Side-chain replacements in a minibinder against an SgcJ/EcaC family oxidoreductase

The target is an SgcJ/EcaC family oxidoreductase from a Chitinophagaceae bacterium, or possibly one domain of it: MKSILLTITAFTLLTMSTLAQTSTGTDDTQIRELVKTIEDGWAKKDGTLFAKPFAEDADYVVINGMYIKGRKAIAGGHQAIFDSFYKETNIKTEVQSIRYIRPDIAIAHFTSHMTGTSNGQKVDAKGRITITAEKTATGWGIVAFQNTSIQENPGR

The starting design is a 66-residue minibinder: NPLDRLYQRIFRQIKQEMIEKILRFIQDNVDDDLSEDEVKEFAEELEEEFNERMEEVKEAIDELEQ

Predicted structure:
């Protein structure tokens, strides 16, 4: 009796832990795909593709602190800079961390490294992005996005 | 070369100003059915303004070296 009860209890705890880890692993893949789609949108100079990972009413803070509201403005704004100053640039992203504060709410950090040319000059710029992601019936989407410049000597 | 570093700093700062103007224009008009041609024309005008300002900066730096 005691041996069977201990076995059932241990098995139940193990299976619940395994299911949670499997769900987190699937969610990790989906969140990484949001970041990859941003990178692909930049590579293709496609503002609609760039903005696809964002919720319709997403909050977007640009590297200089400017605030943009909504997927439509994110898409249009990026299309305009892809057609102008950033038409010969690319970004390389790297996800640094993903943290689930709820099963359907995540905070992720990734770096972005822009390279290429702009108006006859070399571009080499780095930022660290924080996103807040929400899982809905259609999957994970970005509800908030903040970009911060990476500097050699911050705060000095 | 300190003048090259100054030029590059001014270049980046003015470019950011122009990009901000583009993004503000799009945000302010997101509901107004701007055509792709209107957006493109605005962005091209700011890129031309950027290039003109950078020519002035280069001339000013060249004068300092005389």
């Amino acid at each position: 009796m005691k041996s069977i009860l201990l076995t059932i209890t241990a098995f139940t705890l193990l299976t619940m832990s395994t299911l949670a880890q499997t769900s987190t692993g699937t969610d990790d893949t989906q969140i990484r795909e949001l970041v990859k789609t941003i990178e692909d949108g930049w590579a293709k100079k496609d503002g609609t593709l760039f903005a696809k990972p964002f919720a319709e009413d997403a909050d977007y803070v640009v590297i200089n602190g400017m605030y943009i509201k909504g997927r439509k403005a994110i898409a249009g704004g990026h299309q305009a800079i892809f057609d102008s100053f950033y038409k010969e640039t690319n970004i390389k992203t790297e996800v640094q961390s993903i943290r689930y504060i709820r099963p359907d709410i995540a905070i992720a950090h990734f770096t972005s490294h822009m390279t290429g040319t702009s108006n006859g000059q070399k571009v080499d710029a780095k930022g660290r992005i924080t996103i807040t992601a929400e899982k809905t019936a259609t999957g994970w989407g970005i509800v908030a996005f903040q970009n911060t410049s990476i500097q050699e000597n911050p705060g000095r | 070369n300190p003048l090259d570093r100054l030029y590059q700093r001014i270049f980046r700062q003015i470019k950011q100003e122009m990009i901000e103007k583009i993004l503000r224009f799009i945000q302010d008009n997101v509901d107004d059915d701007l055509s792709e041609d209107e957006v493109k024309e605005f962005a091209e005008e700011l890129e031309e303004e950027f290039n003109e300002r950078m020519e002035e900066v280069k001339e000013a730096i060249d004068e300092l070296e005389q």

The site centres on a target helix carrying Gly76, Gly77, Ala80 and Ile81, followed by a loop with Ser84, Phe85 and Tyr86. Nearby lie a strand bearing Met66 and Ile68 and a polar patch of Ser118, Asn119 and Gln121. The binder's first helix lays Ile19, Ile22, Leu23 and Ile26 across this surface, while its second helix reaches the target's Ser84 and Phe85. All structures here are computed, and every verdict on binding comes from a prediction about the interface, not a measurement.

Within the binder, the E47I replacement decreases predicted affinity for the target. Glu47, on the second helix, forms a salt bridge with target Lys87 and a hydrogen bond with target Asn119. Isoleucine still rests against the target's Ser84 and Phe85 but can make neither polar interaction. A branched hydrocarbon probably suits this polar edge less well, and Glu47 stays.

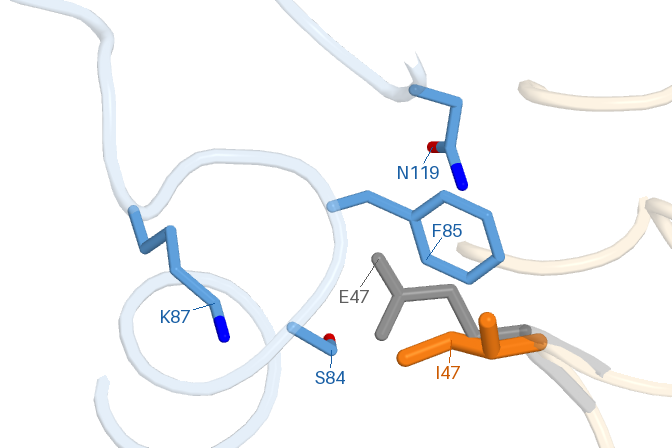
E47I, with the old side chain in gray, the new one in orange, and target Ser84, Phe85, Lys87 and Asn119 in blue. These views use one predicted model apiece and draw its polar contacts as dashes; the text counts only contacts that most of the models share.

Our model suggests that A43Y enhances recognition of the target. Ala43, also on the second helix, only grazes target Ala80 and Ser84, whereas tyrosine lies against Asp83 and Ser84. Binder Ile22 also gains contact with target Ala80 and Ile81, although some interactions go, including the hydrogen bond from binder Glu47 to target Asn119. The ring likely covers surface that a methyl group cannot reach. This mutant becomes the best design so far.

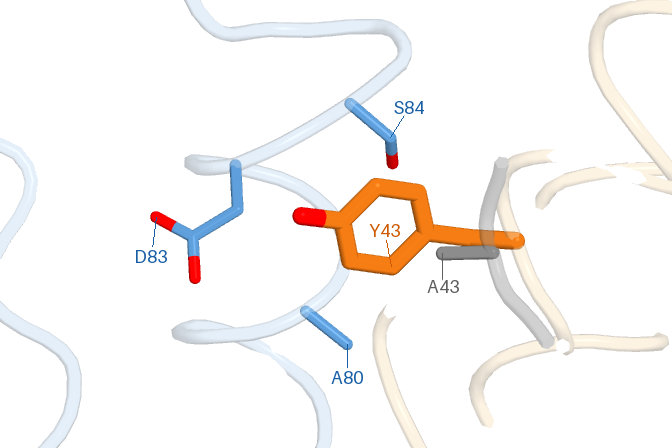
A43Y beside target Ala80, Asp83 and Ser84.

Let's talk about F11H with R24D, both on the first helix. The pair leaves predicted binding about the same. His11 keeps the phenylalanine's contact with target Gln121 and adds a hydrogen bond to the backbone of target Asn119. Asp24 leans on target Met66 as the arginine does, despite the reversed charge. Either both positions are tolerant or the effects cancel, and neither replacement is kept.

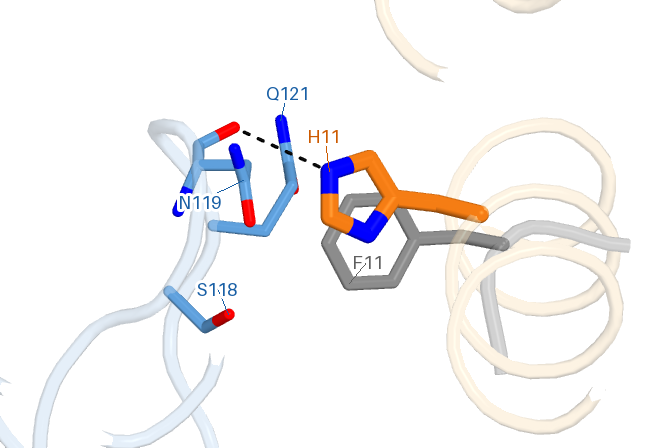
F11H beside target Ser118, Asn119 and Gln121.

I'd call F11L with N51L a heavy loser for predicted binding. Leu11 still touches target Gln121, but on the second helix Leu51 gives up the asparagine's hydrogen bond to target Asn119 and finds no lasting partner. Binder Tyr43 also loses contact with target Asp83. The missing amide, the missing ring at position 11, or both could be responsible, and the pair is dropped.

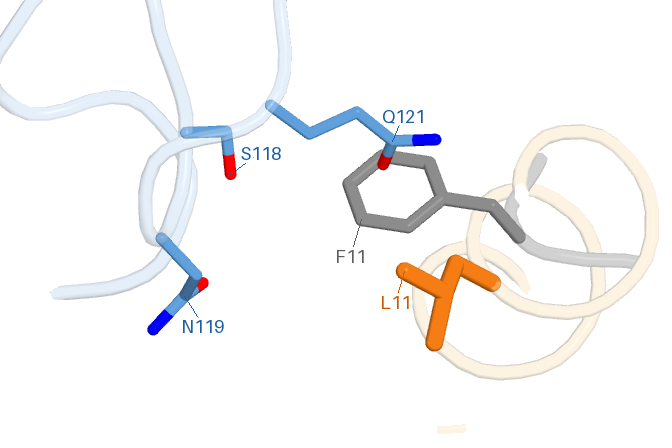
F11L with target Ser118, Asn119 and Gln121.

The E20S mutant is expected to bind on par with the best design so far. On the first helix, Glu20 hydrogen-bonds to target Asn64 and lies against target Met66. Serine's hydroxyl keeps the bond while the packing goes, suggesting that the longer side chain adds little. Glu20 is retained.

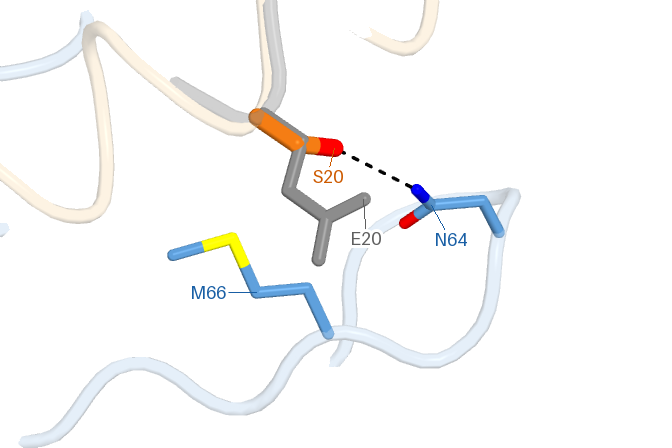
E20S beside target Asn64 and Met66.

Should Q27I be made, recognition of the target is predicted to deteriorate sharply. Gln27, near the end of the first helix, hydrogen-bonds to the backbone of target Tyr67 and Lys69 and touches target Ile68 and Ala73. Isoleucine keeps only the Ile68 contact, and binder Ile22 slips off target Ile81. My reading is that a bulky, beta-branched side chain fits poorly here, perhaps covering polar backbone groups that it cannot satisfy. Gln27 stays.

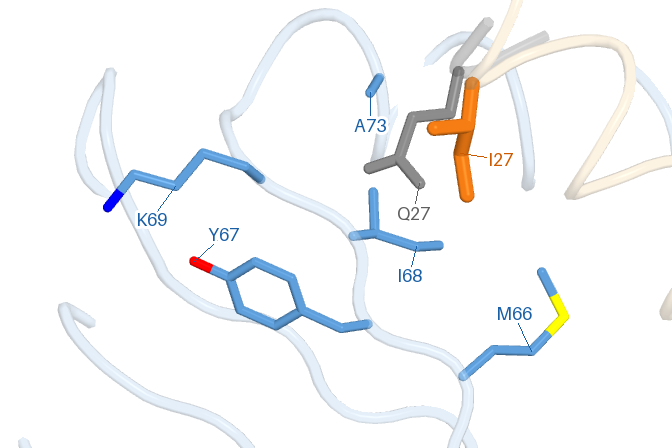
Q27I beside target Met66, Tyr67, Ile68, Lys69 and Ala73.

At the same binder position, Q27A leaves predicted affinity essentially unaltered. Alanine also forfeits the backbone hydrogen bonds and merely brushes target Ile68 and Ala73. Those bonds therefore look dispensable, and the isoleucine penalty more likely comes from its shape. Alanine is not carried forward.

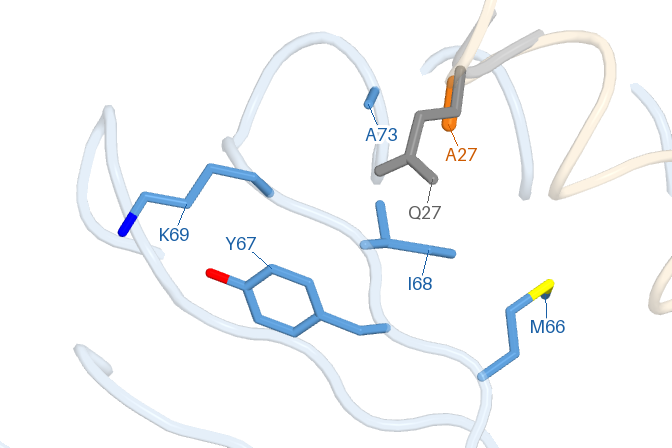
Q27A beside target Met66, Tyr67, Ile68, Lys69 and Ala73.

The modelling suggests that I26V has little effect on recognition of the target. Ile26, on the first helix, lies over target Gly76, Gly77 and Ala80, where the glycines allow a close approach. Valine loses Ala80 but still covers the glycines, which is apparently enough. The design keeps Ile26.

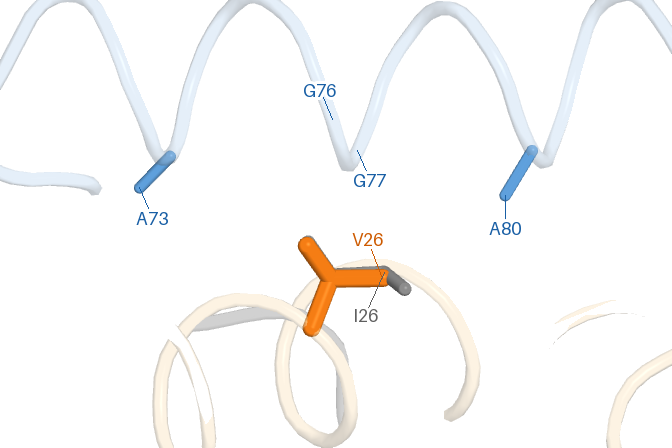
I26V with target Ala73, Gly76, Gly77 and Ala80.

Let's take K15L with L46R. Together they help predicted binding. On the first helix, Leu15 gives up the lysine's hydrogen bonds to target Ser118 and Asn119 but stays against target Phe85. On the second, Arg46 touches that same ring, as the leucine does. Binder Tyr7 gains a hydrogen bond and packing with target Gln121, and binder Phe11 reaches target Val123. Leucine may spare the cost of partly burying a charge at position 15, but this mutant cannot separate the two replacements. Both join Tyr43 in the best design so far.

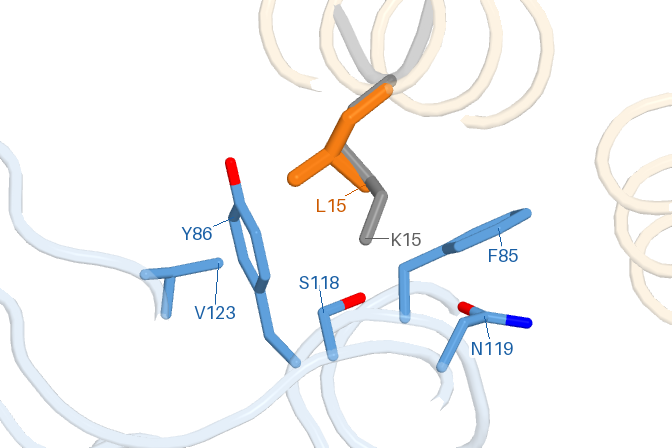
K15L among target Phe85, Tyr86, Ser118, Asn119 and Val123.

I'd call E20G neutral for predicted binding. Glycine loses the hydrogen bond to target Asn64 and hardly meets target Met66, while binder Tyr7 lets go of target Gln121. Taken with the serine mutant, this suggests that the side chain at position 20 contributes little. Glycine, which generally destabilizes helices, is not adopted.

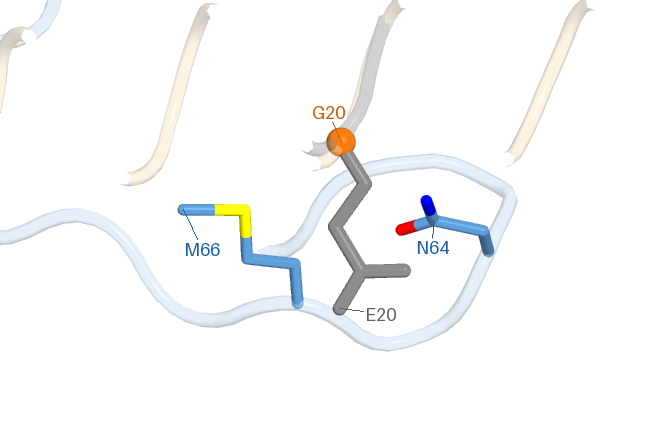
E20G beside target Asn64 and Met66.

The R5V mutant is predicted to bind about as well as the best design so far. Position 5 sits early in the first helix, where neither arginine nor valine makes a persistent contact with the target. That probably explains why removing the charge matters so little, and Arg5 remains.

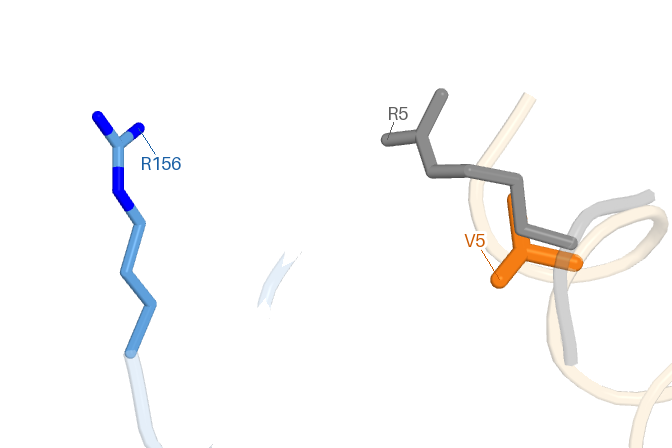
R5V shown with target Arg156.

Should R5K be made, modelled recognition of the target will continue much as before. Lysine preserves the positive charge and, like arginine, has no regular partner across the interface. It is not kept either.

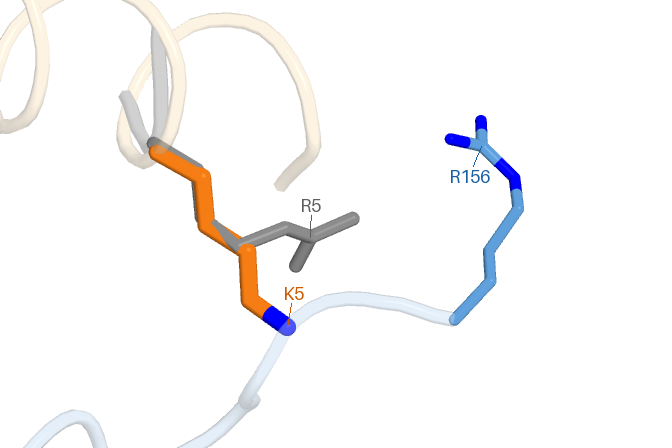
R5K shown with target Arg156.

Within the binder, D33N does not appreciably alter computed affinity. Asp33, in the loop between the helices, forms a salt bridge with target Lys72, and the neutral asparagine loses that contact. Ion pairs at the rim of an interface often yield little because water competes for both charges, which may be the case here. Asp33 stays.

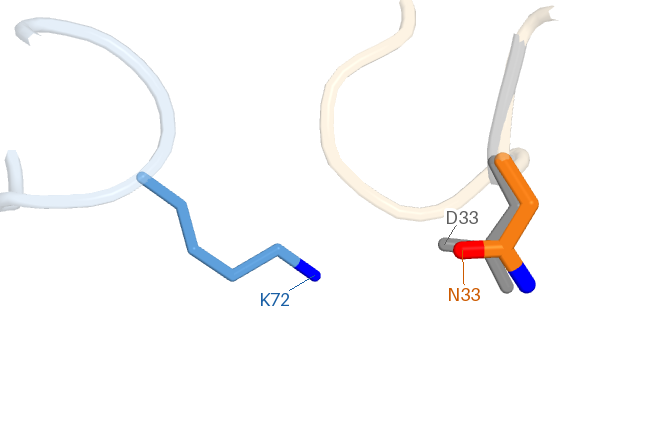
D33N beside target Lys72.

Our model suggests that Q27R leaves recognition of the target about where it is. Arginine keeps the hydrogen bond to the backbone of target Tyr67, loses the one to Lys69, and lies along target Met66 and Ile68. Binder Tyr7 and Gln16 lose their hydrogen bonds to target Gln121 and Tyr86, respectively. A flexible chain with a polar tip seems acceptable where isoleucine is not, so size alone is unlikely to be the difficulty. Gln27 is retained.

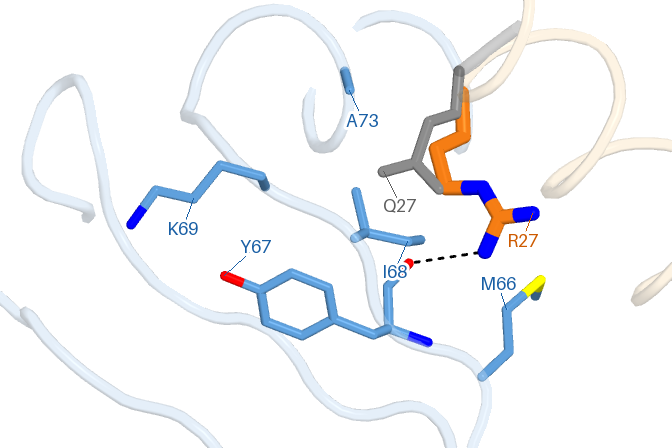
Q27R beside target Met66, Tyr67, Ile68, Lys69 and Ala73.

Let's talk about I22A with R24H, both on the first helix. The pair badly hurts predicted binding. Ile22 nestles against target Ala80, Ile81 and Phe85, whereas alanine scarcely reaches Ile81. His24 keeps the contact with target Met66. Among other changes, binder Tyr43 parts from target Asp83. I suspect a gap in the hydrophobic centre of the interface, particularly since position 24 accepts aspartate in another pair, but neither replacement is tested alone. Both are discarded.

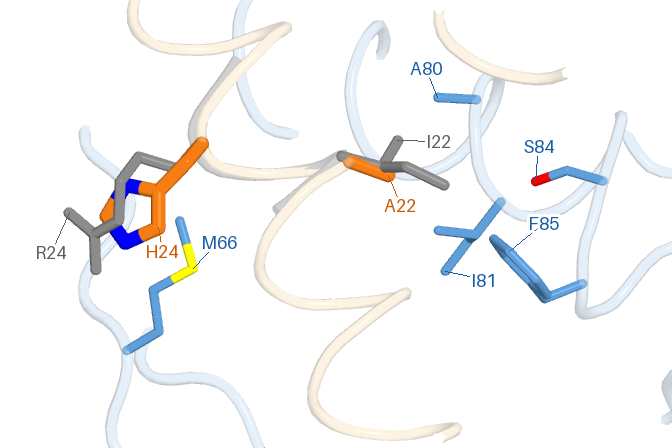
I22A and R24H with target Met66, Ala80, Ile81, Ser84 and Phe85.

I'd call R46K neutral for modelled binding. Lysine rests on target Phe85 just as arginine does, and each offers an aliphatic stem with a positive tip. The guanidinium group appears to add nothing special, and Arg46 stays.

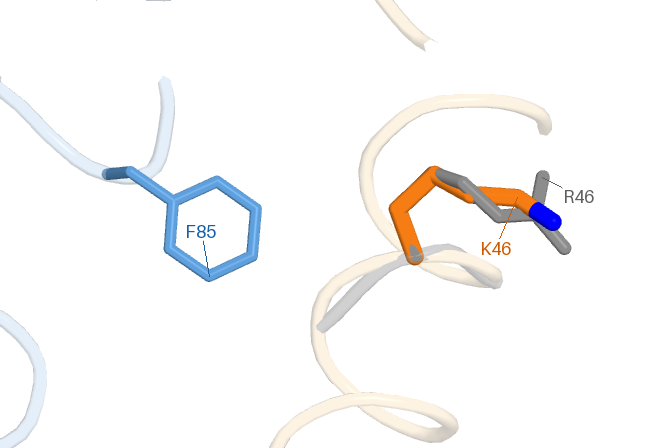
R46K beside target Phe85.

The best design overall carries K15L, A43Y and L46R. Its interface is modelled with confidence, and it is predicted to bind far better than the starting design.

Its sequence is: NPLDRLYQRIFRQILQEMIEKILRFIQDNVDDDLSEDEVKEFYEEREEEFNERMEEVKEAIDELEQ

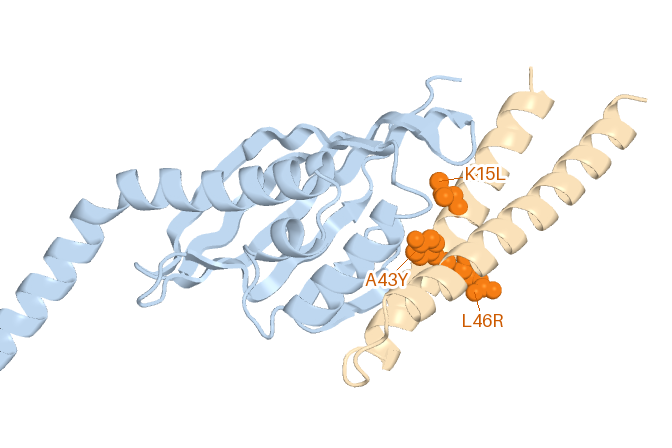
The final complex, with the target in pale blue, the binder in pale orange, and the side chains from K15L, A43Y and L46R as orange spheres.

The predictions favor a binder with a well-filled hydrophobic centre. Binder Ile19, Ile22, Leu23 and Ile26 cover the target helix and its neighbours, while Leu15, Met18, Arg46 and Phe50 help surround target Phe85. The gains come from an aromatic side chain at binder position 43, reaching target Asp83 and Ser84, and from leucine at 15 combined with a long basic residue at 46. Valine suffices at 26, but position 22 probably needs its bulk.

Around that centre, the predictions tolerate the replacements tried at binder positions 5, 20 and 33, even when a hydrogen bond or salt bridge disappears, and they accept glutamine, alanine or arginine at 27. They disfavor isoleucine at 27, beside the target's strand backbone, and at 47, where glutamate does better. They also disfavor the pairs F11L with N51L and I22A with R24H. On this evidence, the target prefers substantial nonpolar side chains around its Ile81 and Phe85, and small or polar ones facing the backbone of its Tyr67 and Lys69.